Q: What surface of the target does this binder cover?

A: It covers a patch of loops and neighbouring helices on a bacterial nicotinamidase, where charged side chains lie among nonpolar ones. All structures and outcomes here are computed predictions, untested by experiment.

Q: The target sequence is: MKRLLLIIDPQIDFINGTLPVPEAIPKMERLAAYIKRTDGEYAAKAITLDWHPYNHCSFRENGGEWPMHCVQNTTGAAICPALVEPLYTTHGEVTVLRKGVRQDSEEYSIFRNEASSVHLDNLINGLHIDRIDLCGIAGDVCVLDTLKDGIKRYGTSMFHVLQEFCPSLDGGKALDMTIKKLLP

The starting minibinder, 69 residues long, is: MKFKFLKGVTKERIRELLVYAILKRNGDDEIADEFYKELKKYFTEEELEYVITKEGFRNLYDQYKEEKQ

Modelled complex:
Amino acid sequence: MKRLLLIIDPQIDFINGTLPVPEAIPKMERLAAYIKRTDGEYAAKAITLDWHPYNHCSFRENGGEWPMHCVQNTTGAAICPALVEPLYTTHGEVTVLRKGVRQDSEEYSIFRNEASSVHLDNLINGLHIDRIDLCGIAGDVCVLDTLKDGIKRYGTSMFHVLQEFCPSLDGGKALDMTIKKLLP
Amino acid sequence: MKFKFLKGVTKERIRELLVYAILKRNGDDEIADEFYKELKKYFTEEELEYVITKEGFRNLYDQYKEEKQ
């Protein structure tokens, strides 16, 4: 089995910045420990990042529903510091994938970004990845959208959700109910 | 509070409404329908339609966070 760890949007703004998600701090700390504990079990690791221009359509000032968050080249867009050392000192090369880069495009799923989709597909095929362990923020938004698109592209047997590492807007109920339907 | 129909609503009911809104916005209509059936006992159709809009969902989530202190 060749496994990829795919971590969705583990970014400061979703943890304790402008758009904090419940339980994000402890869940990212536990994810950091998990990455160290599972050293050698992943052939590759990938991180997605919301990477918004300053005037992104998702922001309240522009008619969107979210506070300003994950603005390109700002502190809020950075990877959670607790994850950096675990990610870069364990086996499995880290690939960073960006989404929501255009002002007019909301991309909850990484598969909605064409360049990132191609990059991820090349990684999967090049390493013969046959399982993706999926987690990140928010479980009931970007993680679920990525899972749904991923299942359509690669099938249900490709995906496993690490629910314990998915901080979610409602605390995890919508995620749990939807996973039970999608991955019976 | 800007979101008047949530005034006096219990914390548990607000969370149920948030779960419903998340499911609807994610396109999980079948699962959401179970919540809709119970929620319509407490909210109008118009209120349930509002909470899945961008503005309604934003206001609901802000209220939910305030209820948790």

After L23T in the binder, is it predicted to attach better?

A: No, far less well, so the start remains the best design so far. L23, in binder helix 1, rests against target A174. Threonine is shorter, more polar and less suited to a helix, which may explain why the variant cannot be placed reliably on the target.

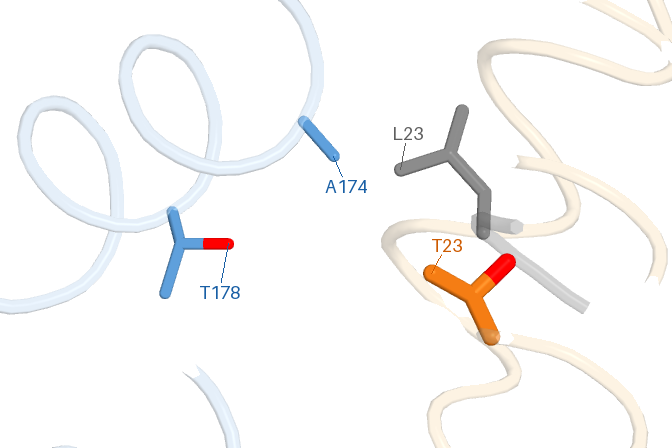
L23T near target A174 and T178, with the old side chain gray, the new one orange and target residues blue. Each close-up shows one of several predicted models, with close polar atoms joined by dashes; only those that persist from model to model count as bonds in the text.

Q: Are V19H and I22Y together deleterious to binding?

A: Yes, severely so in the prediction, and both are dropped. In helix 1, V19 touches target D170 and K173, while I22 meets target D140, D170 and A174. Larger rings may not fit there, though the variant's position is too uncertain to tell.

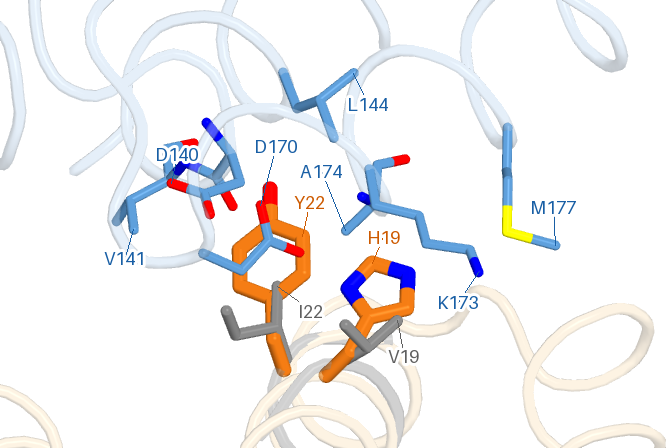
V19H and I22Y, overlaid on the earlier pose, near target D140, D170, K173 and A174.

Q: Do L18K, F35W, K54R and Y61W give better affinity than the start has?

A: No, far poorer predicted affinity, so the start stays. Binder L18 lies against target D170, F35 against K173 and M177, and Y61 against L169, while K54 only grazes G63 and E65. No dependable arrangement emerges for the variant, and no single mutation can be blamed.

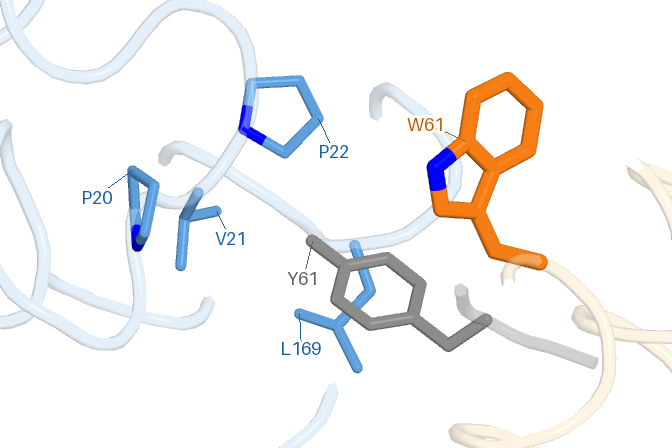
Y61W, overlaid on the earlier pose, near target P20, V21, P22 and L169.

Q: Does the binder attach better after R25H and D62W?

A: No, it is predicted to attach much less well, and neither is kept. Binder R25 forms a salt bridge with target E65, and binder D62 with target R60. Removing both charge pairs plausibly explains why no clear binding mode appears.

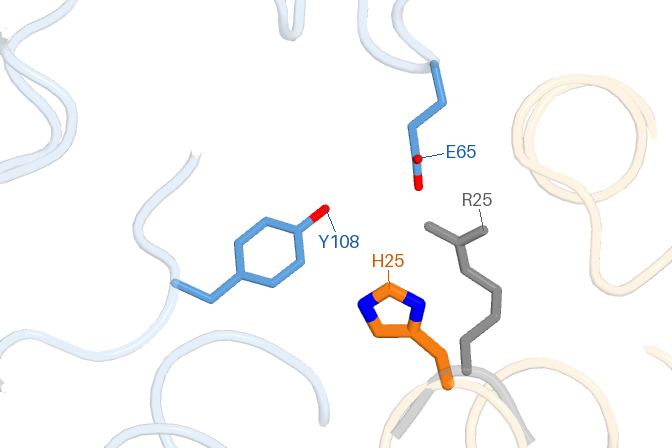
R25H, overlaid on the earlier pose, near target E65 and Y108.

Q: Is R25N with D28Q deleterious?

A: Yes, strongly deleterious to modelled binding, so the pair is discarded. Binder R25 pairs with target E65, and D28, in a binder loop, pairs with target K148 and hydrogen-bonds to T178. Neutral amides cannot make salt bridges, a likely cost, although their own contacts are uncertain.

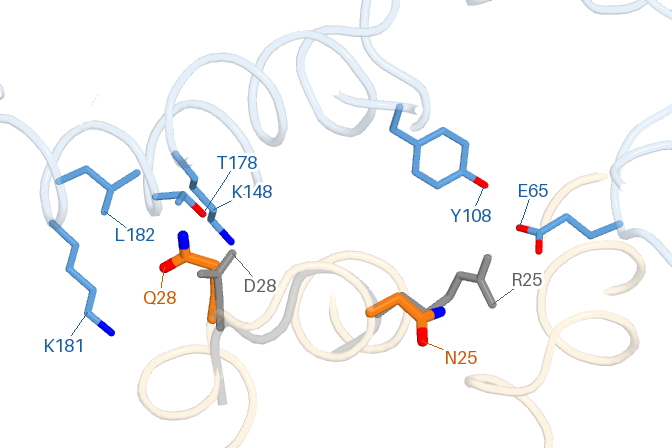
R25N and D28Q, overlaid on the earlier pose, near target E65, K148 and T178.

Q: Do L18N and Y61Q improve affinity?

A: No, computed affinity is far poorer, and the start stands. Binder L18 and Y61 cover target D170 and L169, respectively. The amides offer less nonpolar surface to that loop, perhaps why the variant finds no convincing position.

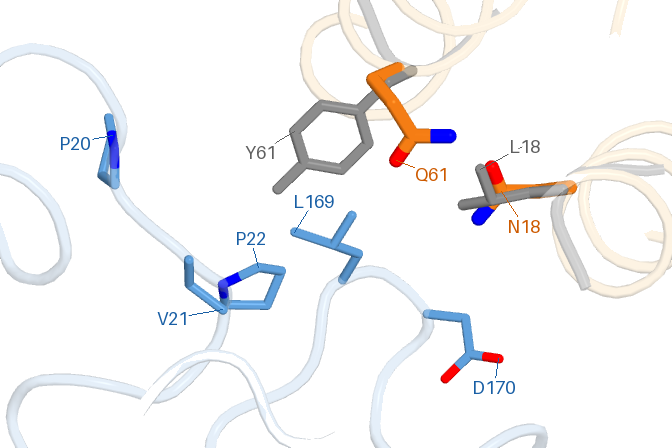
L18N and Y61Q, overlaid on the earlier pose, near target L169 and D170.

Q: With L23Q and R58K, does it attach better?

A: No, predicted attachment is far weaker, and both are left behind. Binder L23 touches target A174, and binder R58 lies along target R60 and E65; the new contacts cannot be trusted. Both variants with a polar residue at 23 fare badly, suggesting a nonpolar preference, though R58K may contribute here.

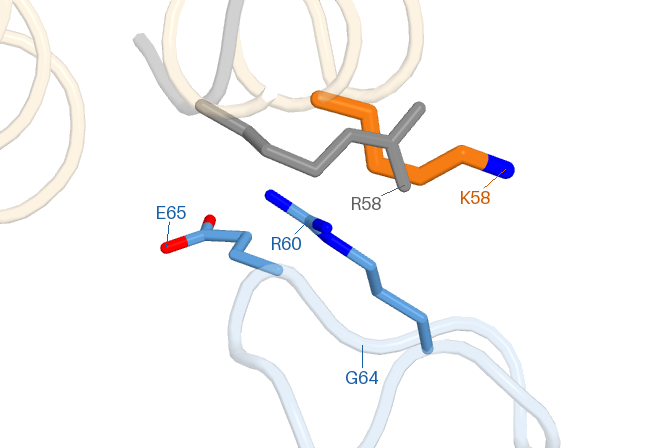
R58K near target R60, G64 and E65.

Q: Is F57L deleterious to binding?

A: No, it is predicted to be highly advantageous, and this becomes the best design so far. F57, in binder helix 4, sits against target W66 and L169, whereas leucine meets target E65 and the whole binder shifts. Binder E16 gains a salt bridge with target K173, and R15 leans on target D170. Binder L18 and I22 leave D170, and I22 also leaves target D140. The smaller side chain may let the binder settle more favorably.

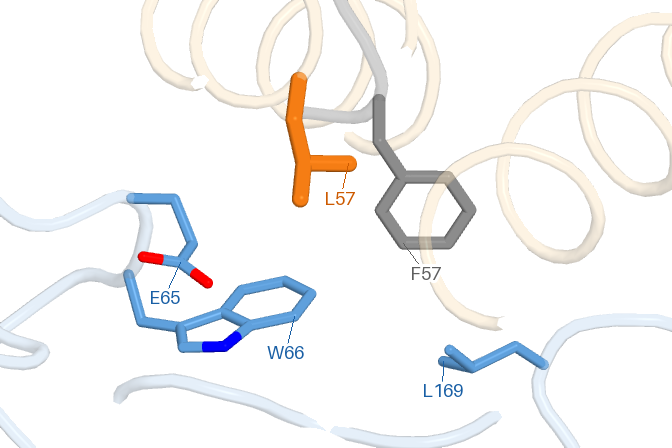
F57L near target E65, W66 and L169.

Q: Do N26K and K68L give better affinity than that F57L design has?

A: Yes, better predicted affinity, and both carry forward. In the shifted pose, binder N26 touches target Y108 and hydrogen-bonds to D145; lysine keeps the Y108 contact and makes a salt bridge with D145. In helix 4, K68 hardly reaches target P20, while leucine lies against P20 and P22. Either the charge pairing or the nonpolar cover for the prolines could account for the gain.

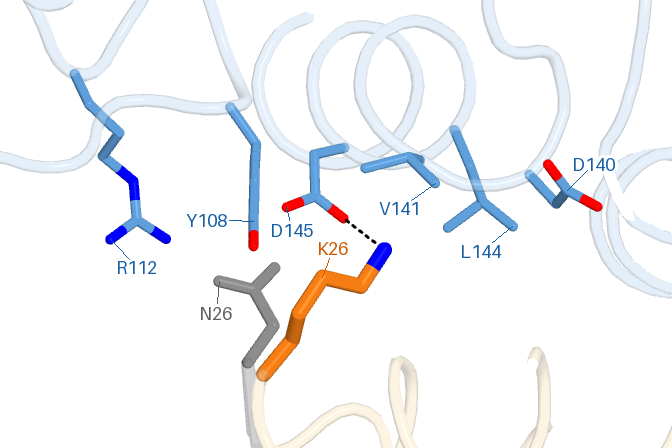
N26K near target Y108, D140 and D145.

Q: Does it attach better after adding K26W, D28W, I31L and K65Y?

A: No, less well in the prediction, so none is retained. Binder W26 still touches target Y108 and D145, and W28 meets target L144, K148 and T178, but the salt bridges to D145 and K148 disappear. Binder I31 touches target A174, M177, T178 and K181, of which leucine keeps only M177. Binder Y65 stays on target P20 without lysine's hydrogen bond to the T18 backbone. The added rings apparently do not repay those losses.

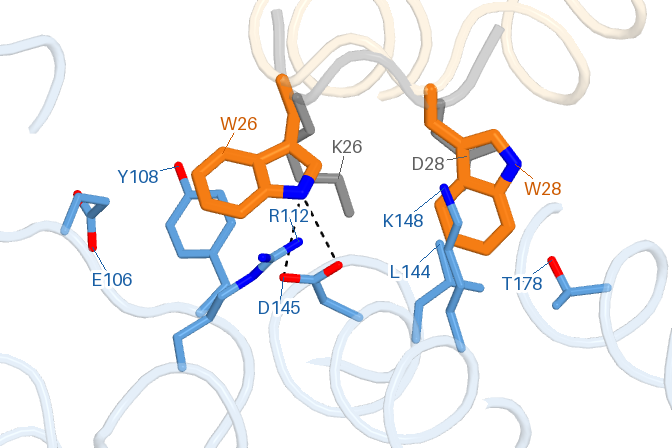
K26W and D28W near target Y108, L144, D145 and K148.

Q: Are F35H and Y61F deleterious?

A: No, the pair is predicted to be neutral, and the best design so far is unchanged. In helix 2, histidine keeps F35's contacts with target A174 and M177 but loses K173. Binder F61 touches target L19, W66 and P67 just as tyrosine does, and binder Y64 gains a hydrogen bond to the target P20 backbone. Losses and gains may cancel.

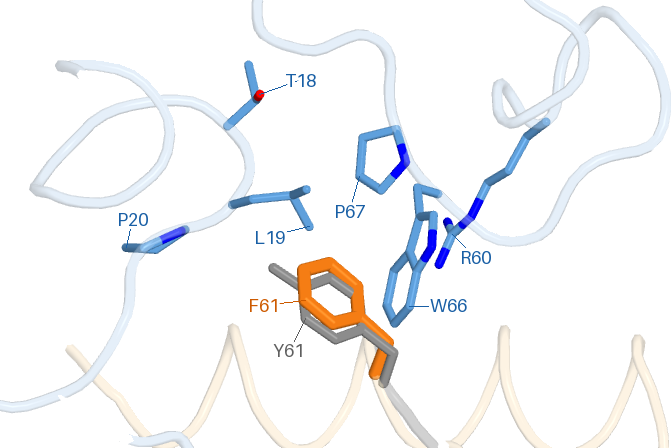
Y61F near target L19, P20, W66 and P67.

Q: Do E34N and R58K give better affinity?

A: No, poorer expected affinity, and they are dropped. Binder position 34 trades a salt bridge with target K181 for contact with M177. At 58, lysine stays against target R60 and E65 but lacks arginine's hydrogen bond to the G64 backbone. Either lost polar interaction could matter.

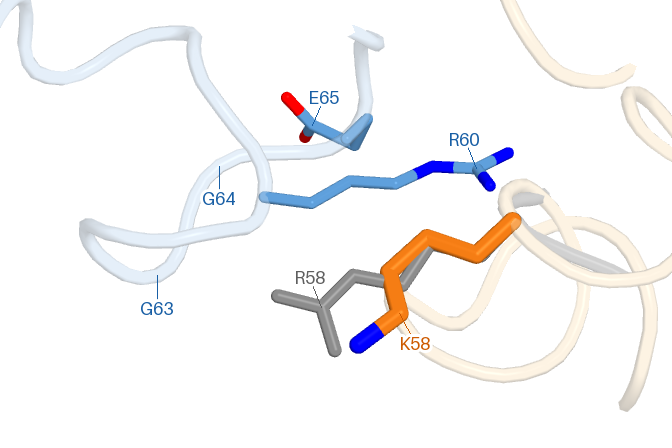
R58K near target R60, G63, G64 and E65.

Q: After R15K, V19N, E34P and K54L, does it attach better?

A: No, modelled attachment is far weaker, so none carries forward. Binder K15 touches target D170, which arginine only skims, but N19 keeps only D170 and loses valine's contacts with target D140 and L169. Binder L54 meets target G64 and E65, giving up a hydrogen bond to the G63 backbone. Binder P34 touches target M177 without the K181 salt bridge, and proline may also distort helix 2.

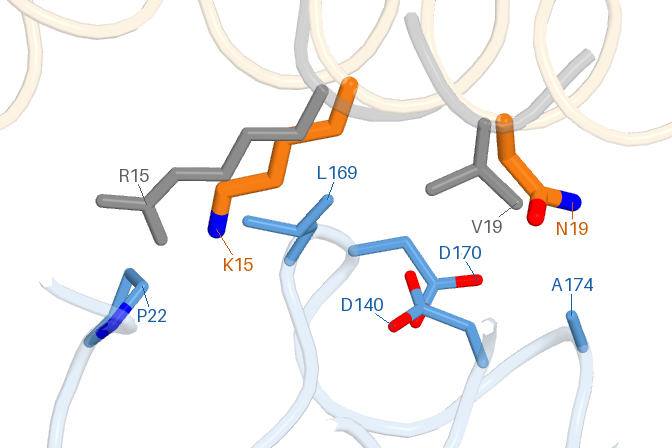
R15K and V19N near target D140, L169 and D170.

Q: Is F35H alone deleterious?

A: Yes, it is predicted to be deleterious and is not kept. Histidine again loses target K173, and binder I31 loses target A174 and M177. Phenylalanine seems to suit this helical surface better. The comparison also suggests that Y61F offsets the cost in the earlier pair.

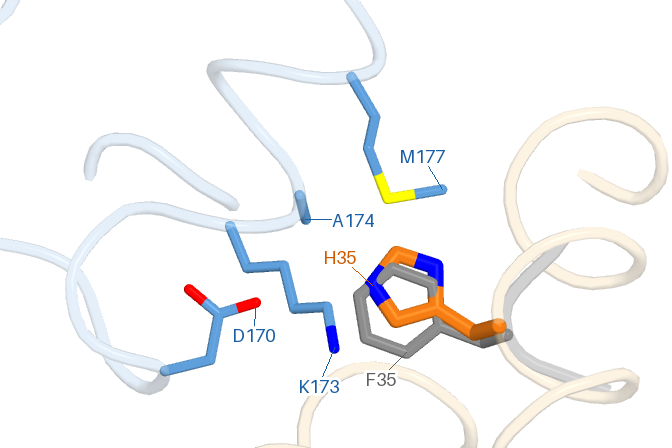
F35H near target K173, A174 and M177.

Q: Do E16K, E30K, F35D and L68K improve affinity?

A: No, computed affinity is much poorer, and all are discarded. The charge reversals at binder 16 and 30 remove salt bridges with target K173 and K181. Binder D35 merely brushes target M177, where phenylalanine covers K173, A174 and M177, and K68 loses the target prolines P20 and P22. Both charge matching and nonpolar contact probably suffer.

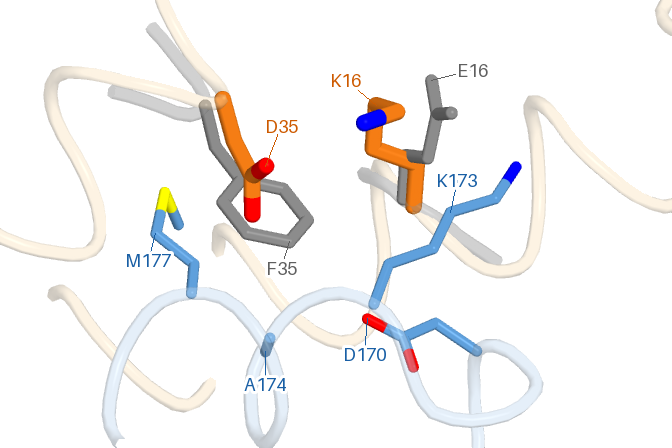
E16K and F35D near target K173, A174 and M177.

Q: Does it attach better with K4D, D28Y, I31L and Y61F?

A: Yes, it is predicted to attach better, and all are kept. Binder Y28 gives up the salt bridge with target K148 but lies against L144, D145 and K148. It also hydrogen-bonds to D145, which aspartate may have repelled. Binder F61 keeps target L19, W66 and P67, and Y64 again bonds to the target P20 backbone. Binder L31 retains only target M177, and position 4 has no lasting contact before or after. D28Y and Y61F are plausible contributors, but neither is isolated.

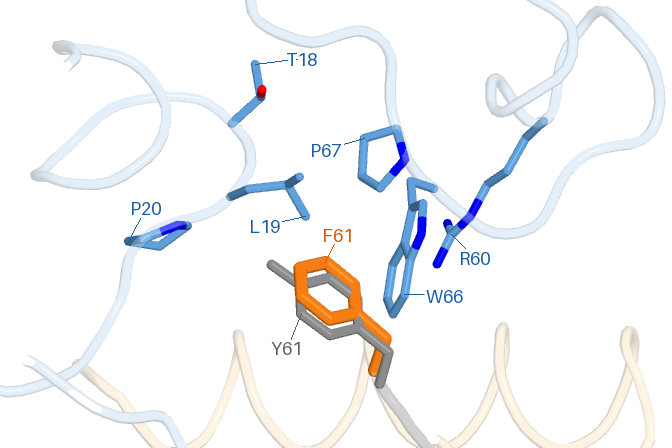
Y61F near target T18, L19, P20, W66 and P67.

Q: Which design is best overall?

A: The one carrying K4D, N26K, D28Y, I31L, F57L, Y61F and K68L. It is predicted to bind far better than the start, with a confidently modelled interface.

Its sequence is: MKFDFLKGVTKERIRELLVYAILKRKGYDELADEFYKELKKYFTEEELEYVITKEGLRNLFDQYKEELQ

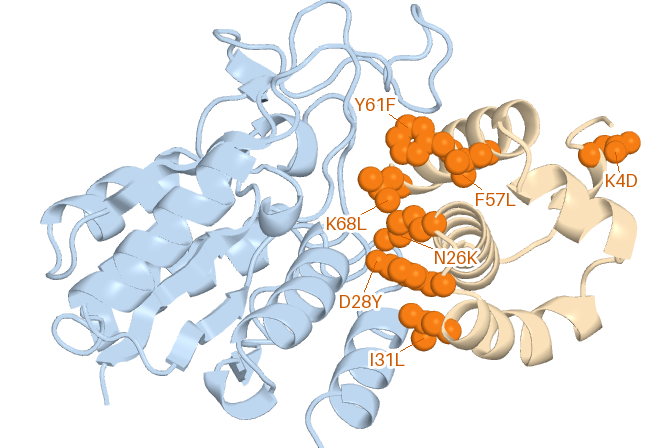
The whole final complex, with the target pale blue, the binder pale orange and side chains that differ from the start as orange spheres.

Q: What does this target want from a binder?

A: The predictions most clearly favor leucine over phenylalanine at binder 57. They also favor phenylalanine at 35, against target A174 and M177. Evidence from combined mutations supports nonpolar side chains at 19, 22 and 23, phenylalanine at 61 beside target W66, and leucine at 68 on the target prolines.

Around these, they favor matched charges: binder E16, E30 and D62 facing target K173, K181 and R60, and binder R25 and K26 facing target E65 and D145. Binder Y28, K54, R58, Y64 and K65 supply hydrogen bonds. The predictions argue against making the nonpolar contacts polar, crowding 19 and 22 with rings, putting proline in helix 2, and removing or reversing several paired charges at once.